# Substitutions in a minibinder against a GFA family protein

Target, a GFA family protein: MRLPQTGGCQCGKVRYALTEEPQSVYTCHCTACQRWTSSAFSMGLVVPETAIRLSGVEPKRLQRVADSGRVNTRLVCPECGCWICGIPRDGLVRVRAGSLDDTSWLRPTRHIWTRSKQPWIIFAPSDEVFEAQPPT

Starting minibinder: GIDPNKPENIMAMIRTFSREDIEQEMQKLQEFEGESYETAFAVGAIALAIKKIFLANNPGASKDELRQARAQFRQRYSDKELREMVAEARQ

Co-folded model of the target and the binder:
């Protein structure tokens, strides 16, 4: 793939550029991720916070206190509601992989929380598969 | 009752848990997309400790009340501080 990789929301008002290759492309099959994305799983990519540059309309920050007491923050387009990414945690940002302009190079090789995956899903034999949270 | 806002009480409660106890709580929470295992484990351990202490003090507490108690403790510490606290408790 080529850098920068660009993406954004459905309506085009929130944009970003990724200036580094993702450290990981993954799927999460937990039931919360299924609900948040209205899909069988979420697909995300991980970049350093210094490697994502937002532009256009400023994203809206939606916050929710999770059951652990943790505040989860989603950055969404204020016009169309598309979820773009989270806020930085430990210097890393999780970007919604489907928001890329060019998704042809996406190949998730790491699958987490697969104990709740939809049963029709099959992973390549070489992929890393974790029933729950992966070891470090 | 025991004060769940004091980190020494949380650490003492964590010392009573097995790894399996904490991992079961992690699974119930299912909120750790993209987190390291160490962070998820620390958050799970803290959440379970607060649950045990808070519900002992407040047997009829709602899910929302427990969530707020967890948030009150959680907001005082970074993920790194939680990891260090849990590592110390478990030696």
């Amino acid at each position: 793939m080529r850098l920068p990789q660009t993406g954004g929301c459905q309506c085009g008002k929130v944009r970003y550029a990724l200036t580094e290759e993702p450290q990981s492309v993954y799927t999460c099959h937990c039931t919360a991720c299924q609900r948040w994305t209205s899909s069988a799983f979420s697909m995300g990519l991980v970049v350093p916070e210094t490697a994502i540059r937002l532009s256009g309309v400023e994203p809206k920050r939606l916050q929710r206190v999770a059951d652990s007491g943790r505040v989860n923050t989603r950055l969404v387009c204020p016009e169309c509601g598309c979820w773009i990414c989270g806020i930085p945690r430990d210097g890393l940002v999780r970007v919604r992989a489907g928001s890329l302009d060019d998704t042809s190079w996406l190949r998730p090789t790491r699958h987490i929380w697969t104990r709740s995956k939809q049963p029709w899903i099959i992973f390549a034999p070489s992929d890393e598969v974790f029933e729950a949270q992966p070891p470090t | 009752g025991i004060d769940p806002n004091k980190p020494e009480n949380i650490m003492a409660m964590i010392r009573t848990f097995s790894r399996e106890d904490i991992e079961q709580e992690m699974q119930k929470l299912q909120e750790f997309e993209g987190e390291s295992y160490e962070t998820a484990f620390a958050v799970g351990a803290i959440a379970l400790a607060i649950k045990k202490i808070f519900l002992a003090n407040n047997p009829g507490a709602s899910k929302d009340e427990l969530r707020q108690a967890r948030a009150q403790f959680r907001q005082r510490y970074s993920d790194k501080e939680l990891r260090e606290m849990v590592a110390e408790a478990r030696q």

All structures and binding effects described here were predicted, and none was measured.

## Glu31Val

The Glu31Val variant ranked far worse than the starting design, which served as the first template. Binder loop residue Glu31 had rested against target Ala66 and Ser68 and formed hydrogen bonds with Ser68 and the Asp67 backbone. A valine side chain cannot make such bonds, a plausible cause, although the variant could not be placed reliably on the target.

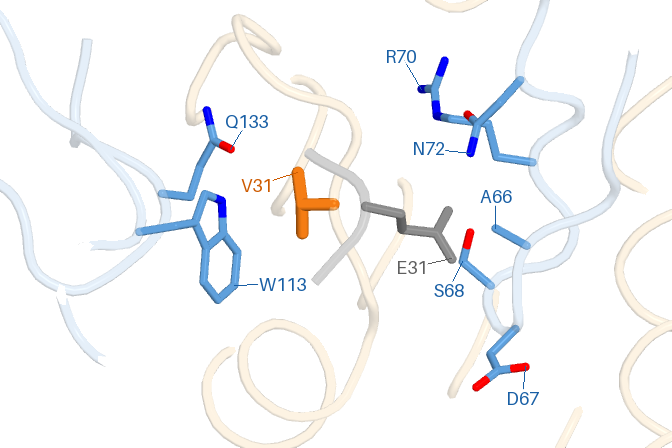
Glu31Val near target Ala66, Asp67 and Ser68, with the old side chain in gray, the new one in orange and target residues in blue. Here and below, any dashes link polar atoms that lie close in one sampled model; a bond that most other predictions lack is treated as absent in the text.

## Glu35Pro, Ala40Arg and Arg67Lys

Together, Glu35Pro, Ala40Arg and Arg67Lys were expected to hurt greatly. In the template, binder Glu35 formed a salt bridge with target Arg70 and a backbone hydrogen bond to target Gln133. Binder Ala40 also lay against Gln133, and binder Arg67 paired with target Asp67. Proline removes a charge and a backbone NH, and arginine may crowd the space of an alanine, but no dependable complex emerged to support either explanation.

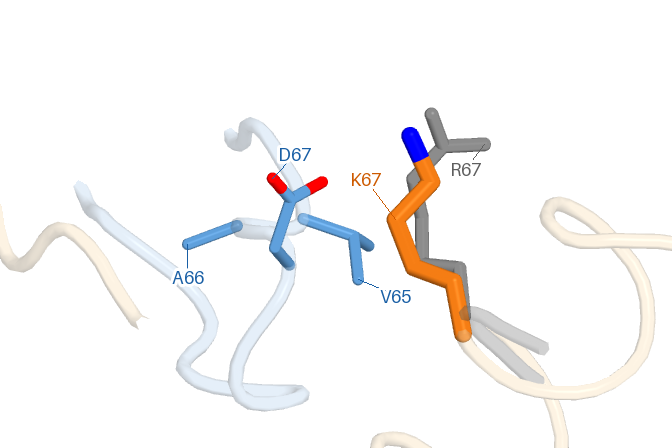
Arg67Lys beside target Val65, Ala66 and Asp67.

## Phe32Asp, Glu35His and Arg67Tyr

The variant carrying Phe32Asp, Glu35His and Arg67Tyr ranked much worse, and its position on the target was uncertain. Binder Phe32 had made a backbone hydrogen bond to target Gln133. The other two substitutions removed the charges that paired with target Arg70 and Asp67. Losing those salt bridges may have mattered, though the effects could not be separated.

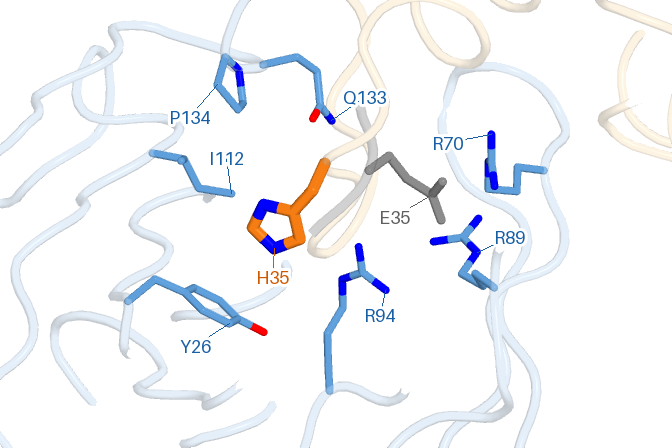
Glu35His among target Arg70, Arg89, Arg94 and Gln133.

## Arg67Asn

On its own, Arg67Asn was expected to hurt severely. From helix 4 of the binder, arginine had stretched along target Val65 and Ala66 and formed a salt bridge with Asp67. The variant gave no trustworthy binding geometry. Asparagine is shorter and neutral, which suggested that this site depended on arginine's reach, its charge or both.

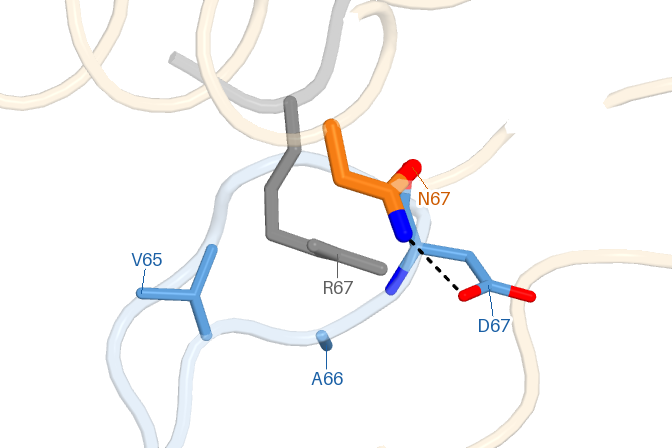
Arg67Asn next to target Val65, Ala66 and Asp67.

## Glu35Trp, Val43Leu and Arg70Tyr

Combining Glu35Trp, Val43Leu and Arg70Tyr gave a variant that ranked far worse, with no reliable placement. Tryptophan put a bulky neutral ring where an acid had paired with target Arg70. The binder's own Arg70 had hydrogen-bonded to the backbone of target Asp67 and leaned on Ser68, which binder Val43 only grazed. Either lost polar side chain could have contributed.

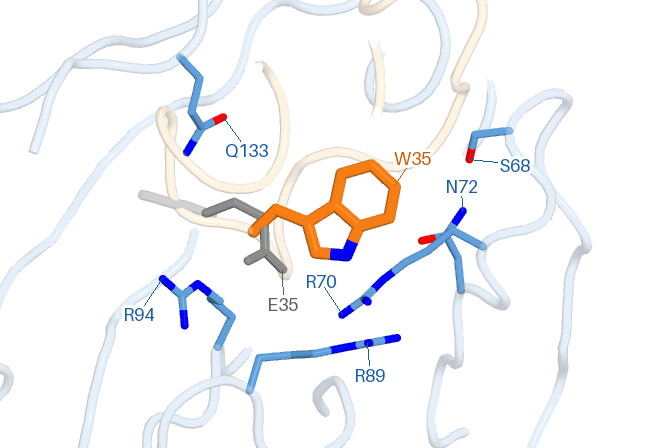
Glu35Trp with target Arg70, Arg89, Arg94 and Gln133.

## Gln30Asp, Ser36Asp and Arg67Lys

With Gln30Asp, Ser36Asp and Arg67Lys, the design ranked worse. The binder shifted on the target. Its Gln30 had hydrogen-bonded to target Thr31 and touched Trp113, whereas Asp30 paired with target Arg64 and sat near the like charge of Asp67. Binder Lys67 stayed against target Val65 and Ala66 but lacked the salt bridge to Asp67, so a positive charge did not guarantee that pairing. Binder position 36 remained peripheral.

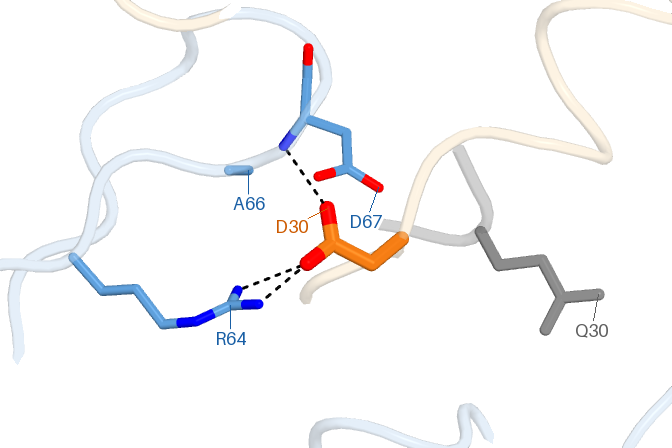
Gln30Asp near target Arg64, Ala66 and Asp67, with the old binder overlaid on the new pose.

## Phe17Met, Gln27Asp and Val43Leu

The variant carrying Phe17Met, Gln27Asp and Val43Leu ranked far better and became the template. In binder helix 2, Gln27 had touched target Trp113 and hydrogen-bonded to Arg115, and Asp27 now formed a salt bridge with that arginine. In helix 3, Leu43 reached target Arg70, while position 17 made no lasting contact before or after. The new charge pair was a plausible source of the gain, but none of these substitutions was tested alone.

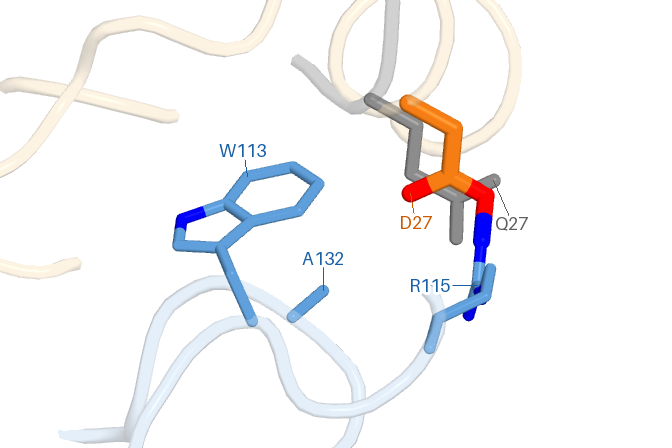
Gln27Asp beside target Trp113, Arg115 and Ala132.

## Arg74Tyr

The single substitution Arg74Tyr was expected to help and was carried forward. In the template, this helix 4 arginine touched only target Gly69. Tyrosine spread across target Ser68, Gly69 and Arg70 and hydrogen-bonded to the Ser68 backbone. The benefit may have come from broader packing, or from removing a positive charge that had stood near target Arg70 and Arg89 in the starting design.

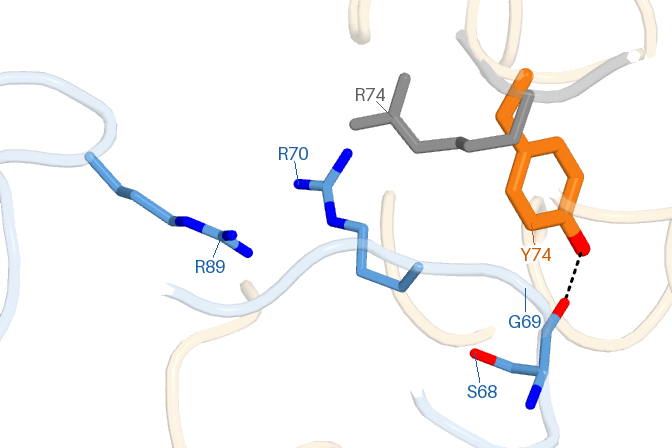
Arg74Tyr with target Ser68, Gly69, Arg70 and Arg89.

## Gln30Thr, Arg67Tyr and Ala71Ser

Introducing Gln30Thr, Arg67Tyr and Ala71Ser made the design rank much worse. Binder Thr30 hydrogen-bonded to target Asp67, giving up glutamine's contacts with target Cys30, Thr31 and Trp113. Binder Tyr67 still touched Asp67, but the salt bridges to that acid from binder positions 63 and 67 were gone. A new hydrogen bond from binder Ser71 to the target Gly69 backbone apparently could not compensate.

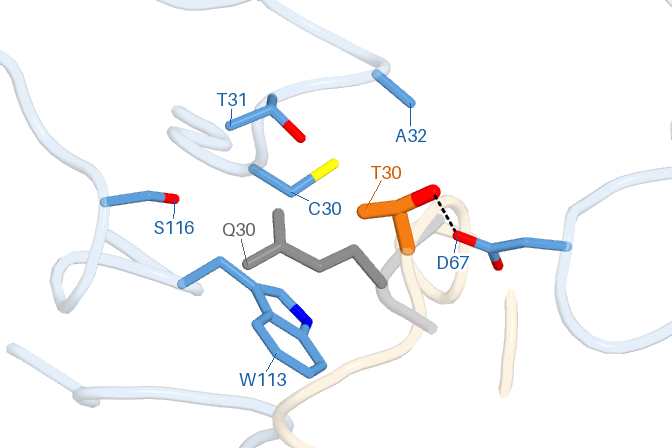
Gln30Thr with target Cys30, Thr31, Asp67 and Trp113.

## Glu31Leu, Glu33Trp and Tyr74Gln

As a set, Glu31Leu, Glu33Trp and Tyr74Gln were expected to hurt badly. Binder Glu33 had hydrogen-bonded to target Tyr26 and Ser42 and paired with Arg96. Tryptophan made none of these bonds and simply lay against target Cys33 and Trp36. Binder Leu31 lacked glutamate's salt bridge to target Arg64, while Gln74 made hydrogen bonds to the target backbone but packed less widely than tyrosine. Removing both loop acids probably cost much of the polar fit.

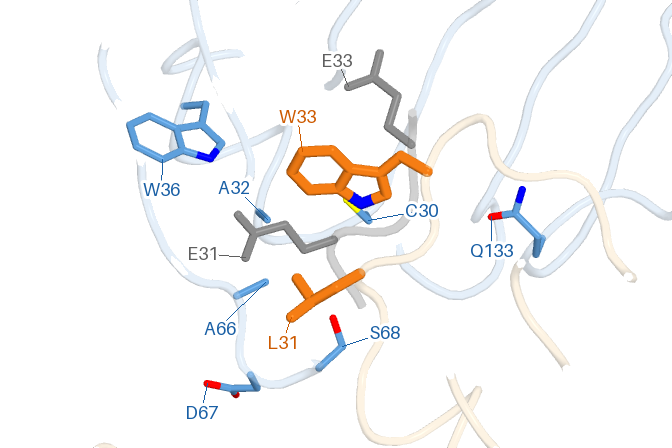
Glu33Trp and Glu31Leu near target Cys30, Ala32, Trp36 and Ser68.

## Leu43Pro

Leu43Pro ranked far worse than the template. Proline still touched target Arg70, so the local contact did not explain the result. It cannot donate a backbone hydrogen bond, however, and may have strained binder helix 3. Elsewhere, binder Gln30 lost its bond to the target Thr31 backbone, and binder Glu31 moved from target Ala32 and Arg64 toward Asp67 and Ser68.

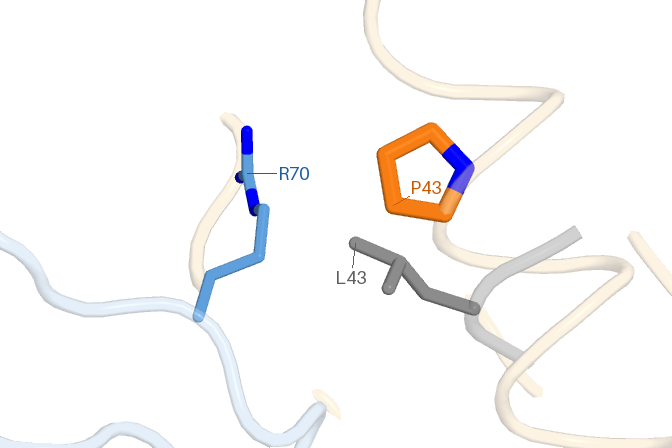
Leu43Pro next to target Arg70.

## Leu29Val, Glu35Lys and Arg67Leu

The combination of Leu29Val, Glu35Lys and Arg67Leu was expected to hurt greatly, and it yielded no convincing complex. Binder Leu29 had rested on target Asp67 and Ser68, which a shorter valine might reach less well. Lys35 reversed a charge that had paired with target Arg70 and Arg89, and Leu67 could not form a salt bridge with target Asp67. A poorer charge match was a likely contributor.

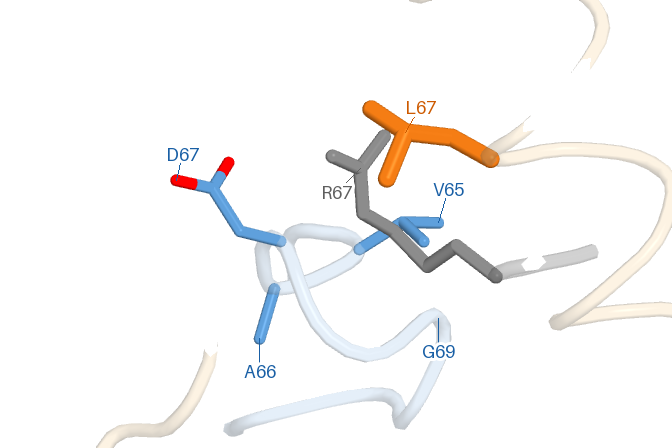
Arg67Leu beside target Val65, Ala66, Asp67 and Gly69.

## Tyr37Arg

With Tyr37Arg alone, the design ranked much worse. The tyrosine, in binder helix 3, had lain along target Gln133, Pro134 and Pro135. Arginine instead touched Pro135 and Thr136 and hydrogen-bonded to the Pro135 backbone. Aromatic rings pack well against prolines, and the added hydrogen bond seemed a poor exchange for that fit.

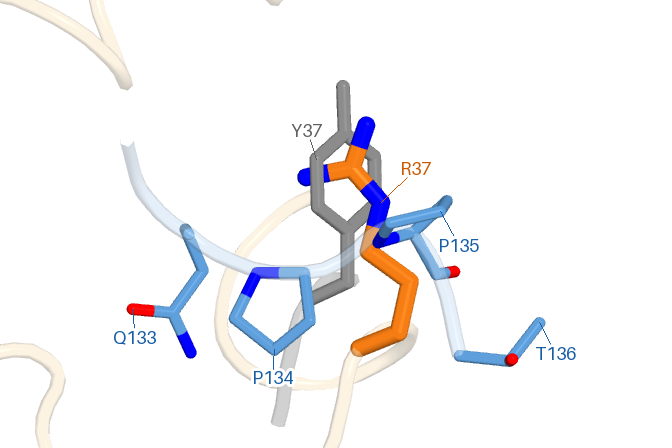
Tyr37Arg along target Gln133, Pro134, Pro135 and Thr136.

## Met26Arg

Met26Arg, in binder helix 2, was expected to hurt severely. Methionine had only brushed target Trp113 and Gln133. Arginine settled against Gln133, while binder Tyr37 lost its contact with that residue. The larger, charged side chain may have displaced the tyrosine, although these modest changes did not fully explain so large a drop.

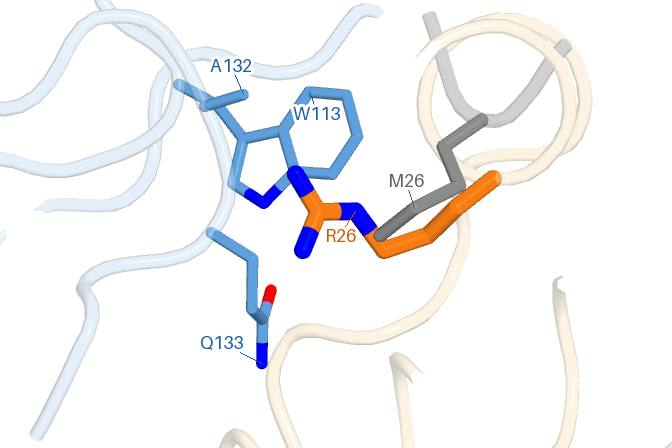
Met26Arg near target Trp113, Ala132 and Gln133.

## Glu33Met, Leu43Arg and Arg67Tyr

A variant with Glu33Met, Leu43Arg and Arg67Tyr ranked far worse, and its binding arrangement remained unresolved. Methionine could not reproduce the polar bonds from binder Glu33 to target Tyr26, Ser42 and Arg96. Binder Arg43 put a positive charge where leucine had touched target Arg70, and Tyr67 removed a charged partner of target Asp67. Any of these could have contributed.

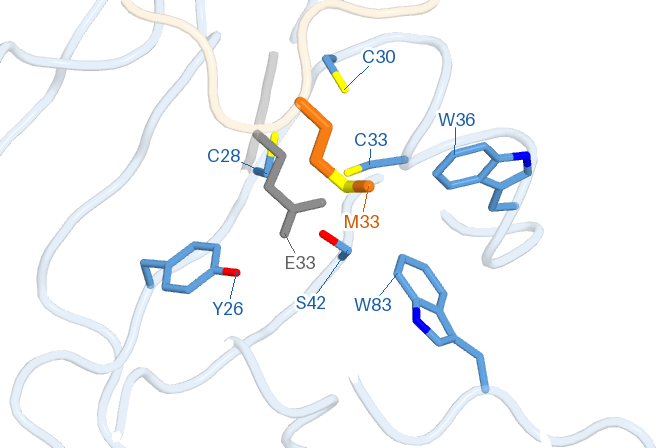
Glu33Met among target Tyr26, Cys28, Cys33 and Ser42.

## Glu38Gln, Leu43Val and Tyr74Ile

Together, Glu38Gln, Leu43Val and Tyr74Ile were expected to help, and the variant became the template. Binder Gln38 just reached target Thr136, where glutamate had made no lasting contact. Position 43 returned to valine and still touched target Arg70. Binder Ile74 kept the packing against target Gly69 and Arg70 but lost tyrosine's contacts with Ser68, suggesting that its hydrogen bond was dispensable. The contacts did not show which substitution brought the gain.

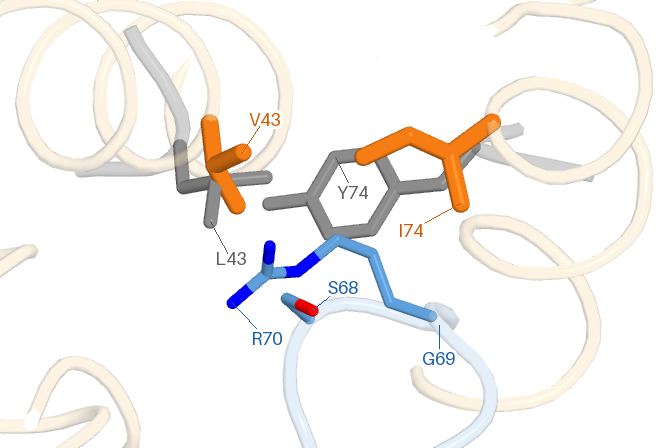
Tyr74Ile and Leu43Val beside target Ser68, Gly69 and Arg70.

## Phe17Met, Gln27Asp, Glu38Gln and Arg74Ile in one design

The last template was the best design overall. It carried Phe17Met, Gln27Asp, Glu38Gln and Arg74Ile, ranked far better than the start and had a confidently predicted interface.

Final sequence: GIDPNKPENIMAMIRTMSREDIEQEMDKLQEFEGESYQTAFAVGAIALAIKKIFLANNPGASKDELRQARAQFIQRYSDKELREMVAEARQ

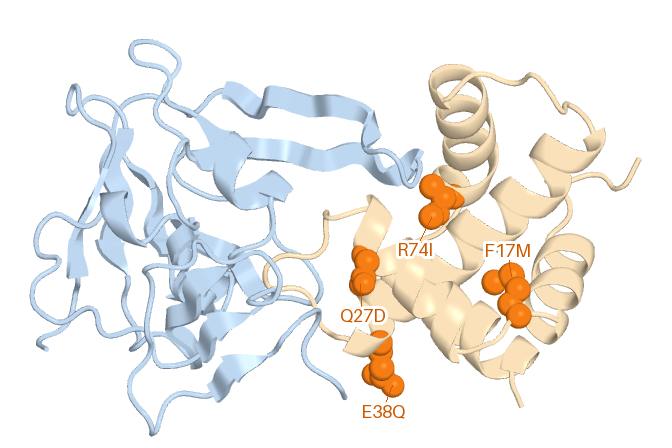
The whole final complex, with the target in pale blue, the binder in pale orange and side chains that differ from the start as orange spheres.

## What this target wants from a binder

The predictions favored an acidic binder loop: Glu31 bonding to target Ser68, Glu33 engaging target Tyr26, Ser42 and Arg96, and both Glu31 and Glu35 pairing with target Arg70. They also favored matched charges on the helices, with binder Asp27 facing target Arg115 and binder Arg67 facing target Asp67. Of these binder positions, only 31 and 67 were tested singly.

Uncharged side chains were preferred at other sites: an aromatic ring at binder position 37 along target Gln133 to Pro135, tyrosine or isoleucine at 74 against target Gly69 and Arg70, and valine or leucine at 43. Glutamine at 30, bonded to target Thr31, also appeared worth keeping, though it was replaced only in combinations.

The predictions argued against arginine at binder positions 26 and 37, proline at 43, and removing the loop acids. Every variant that replaced binder Arg67 ranked worse, even those that kept its charge with lysine.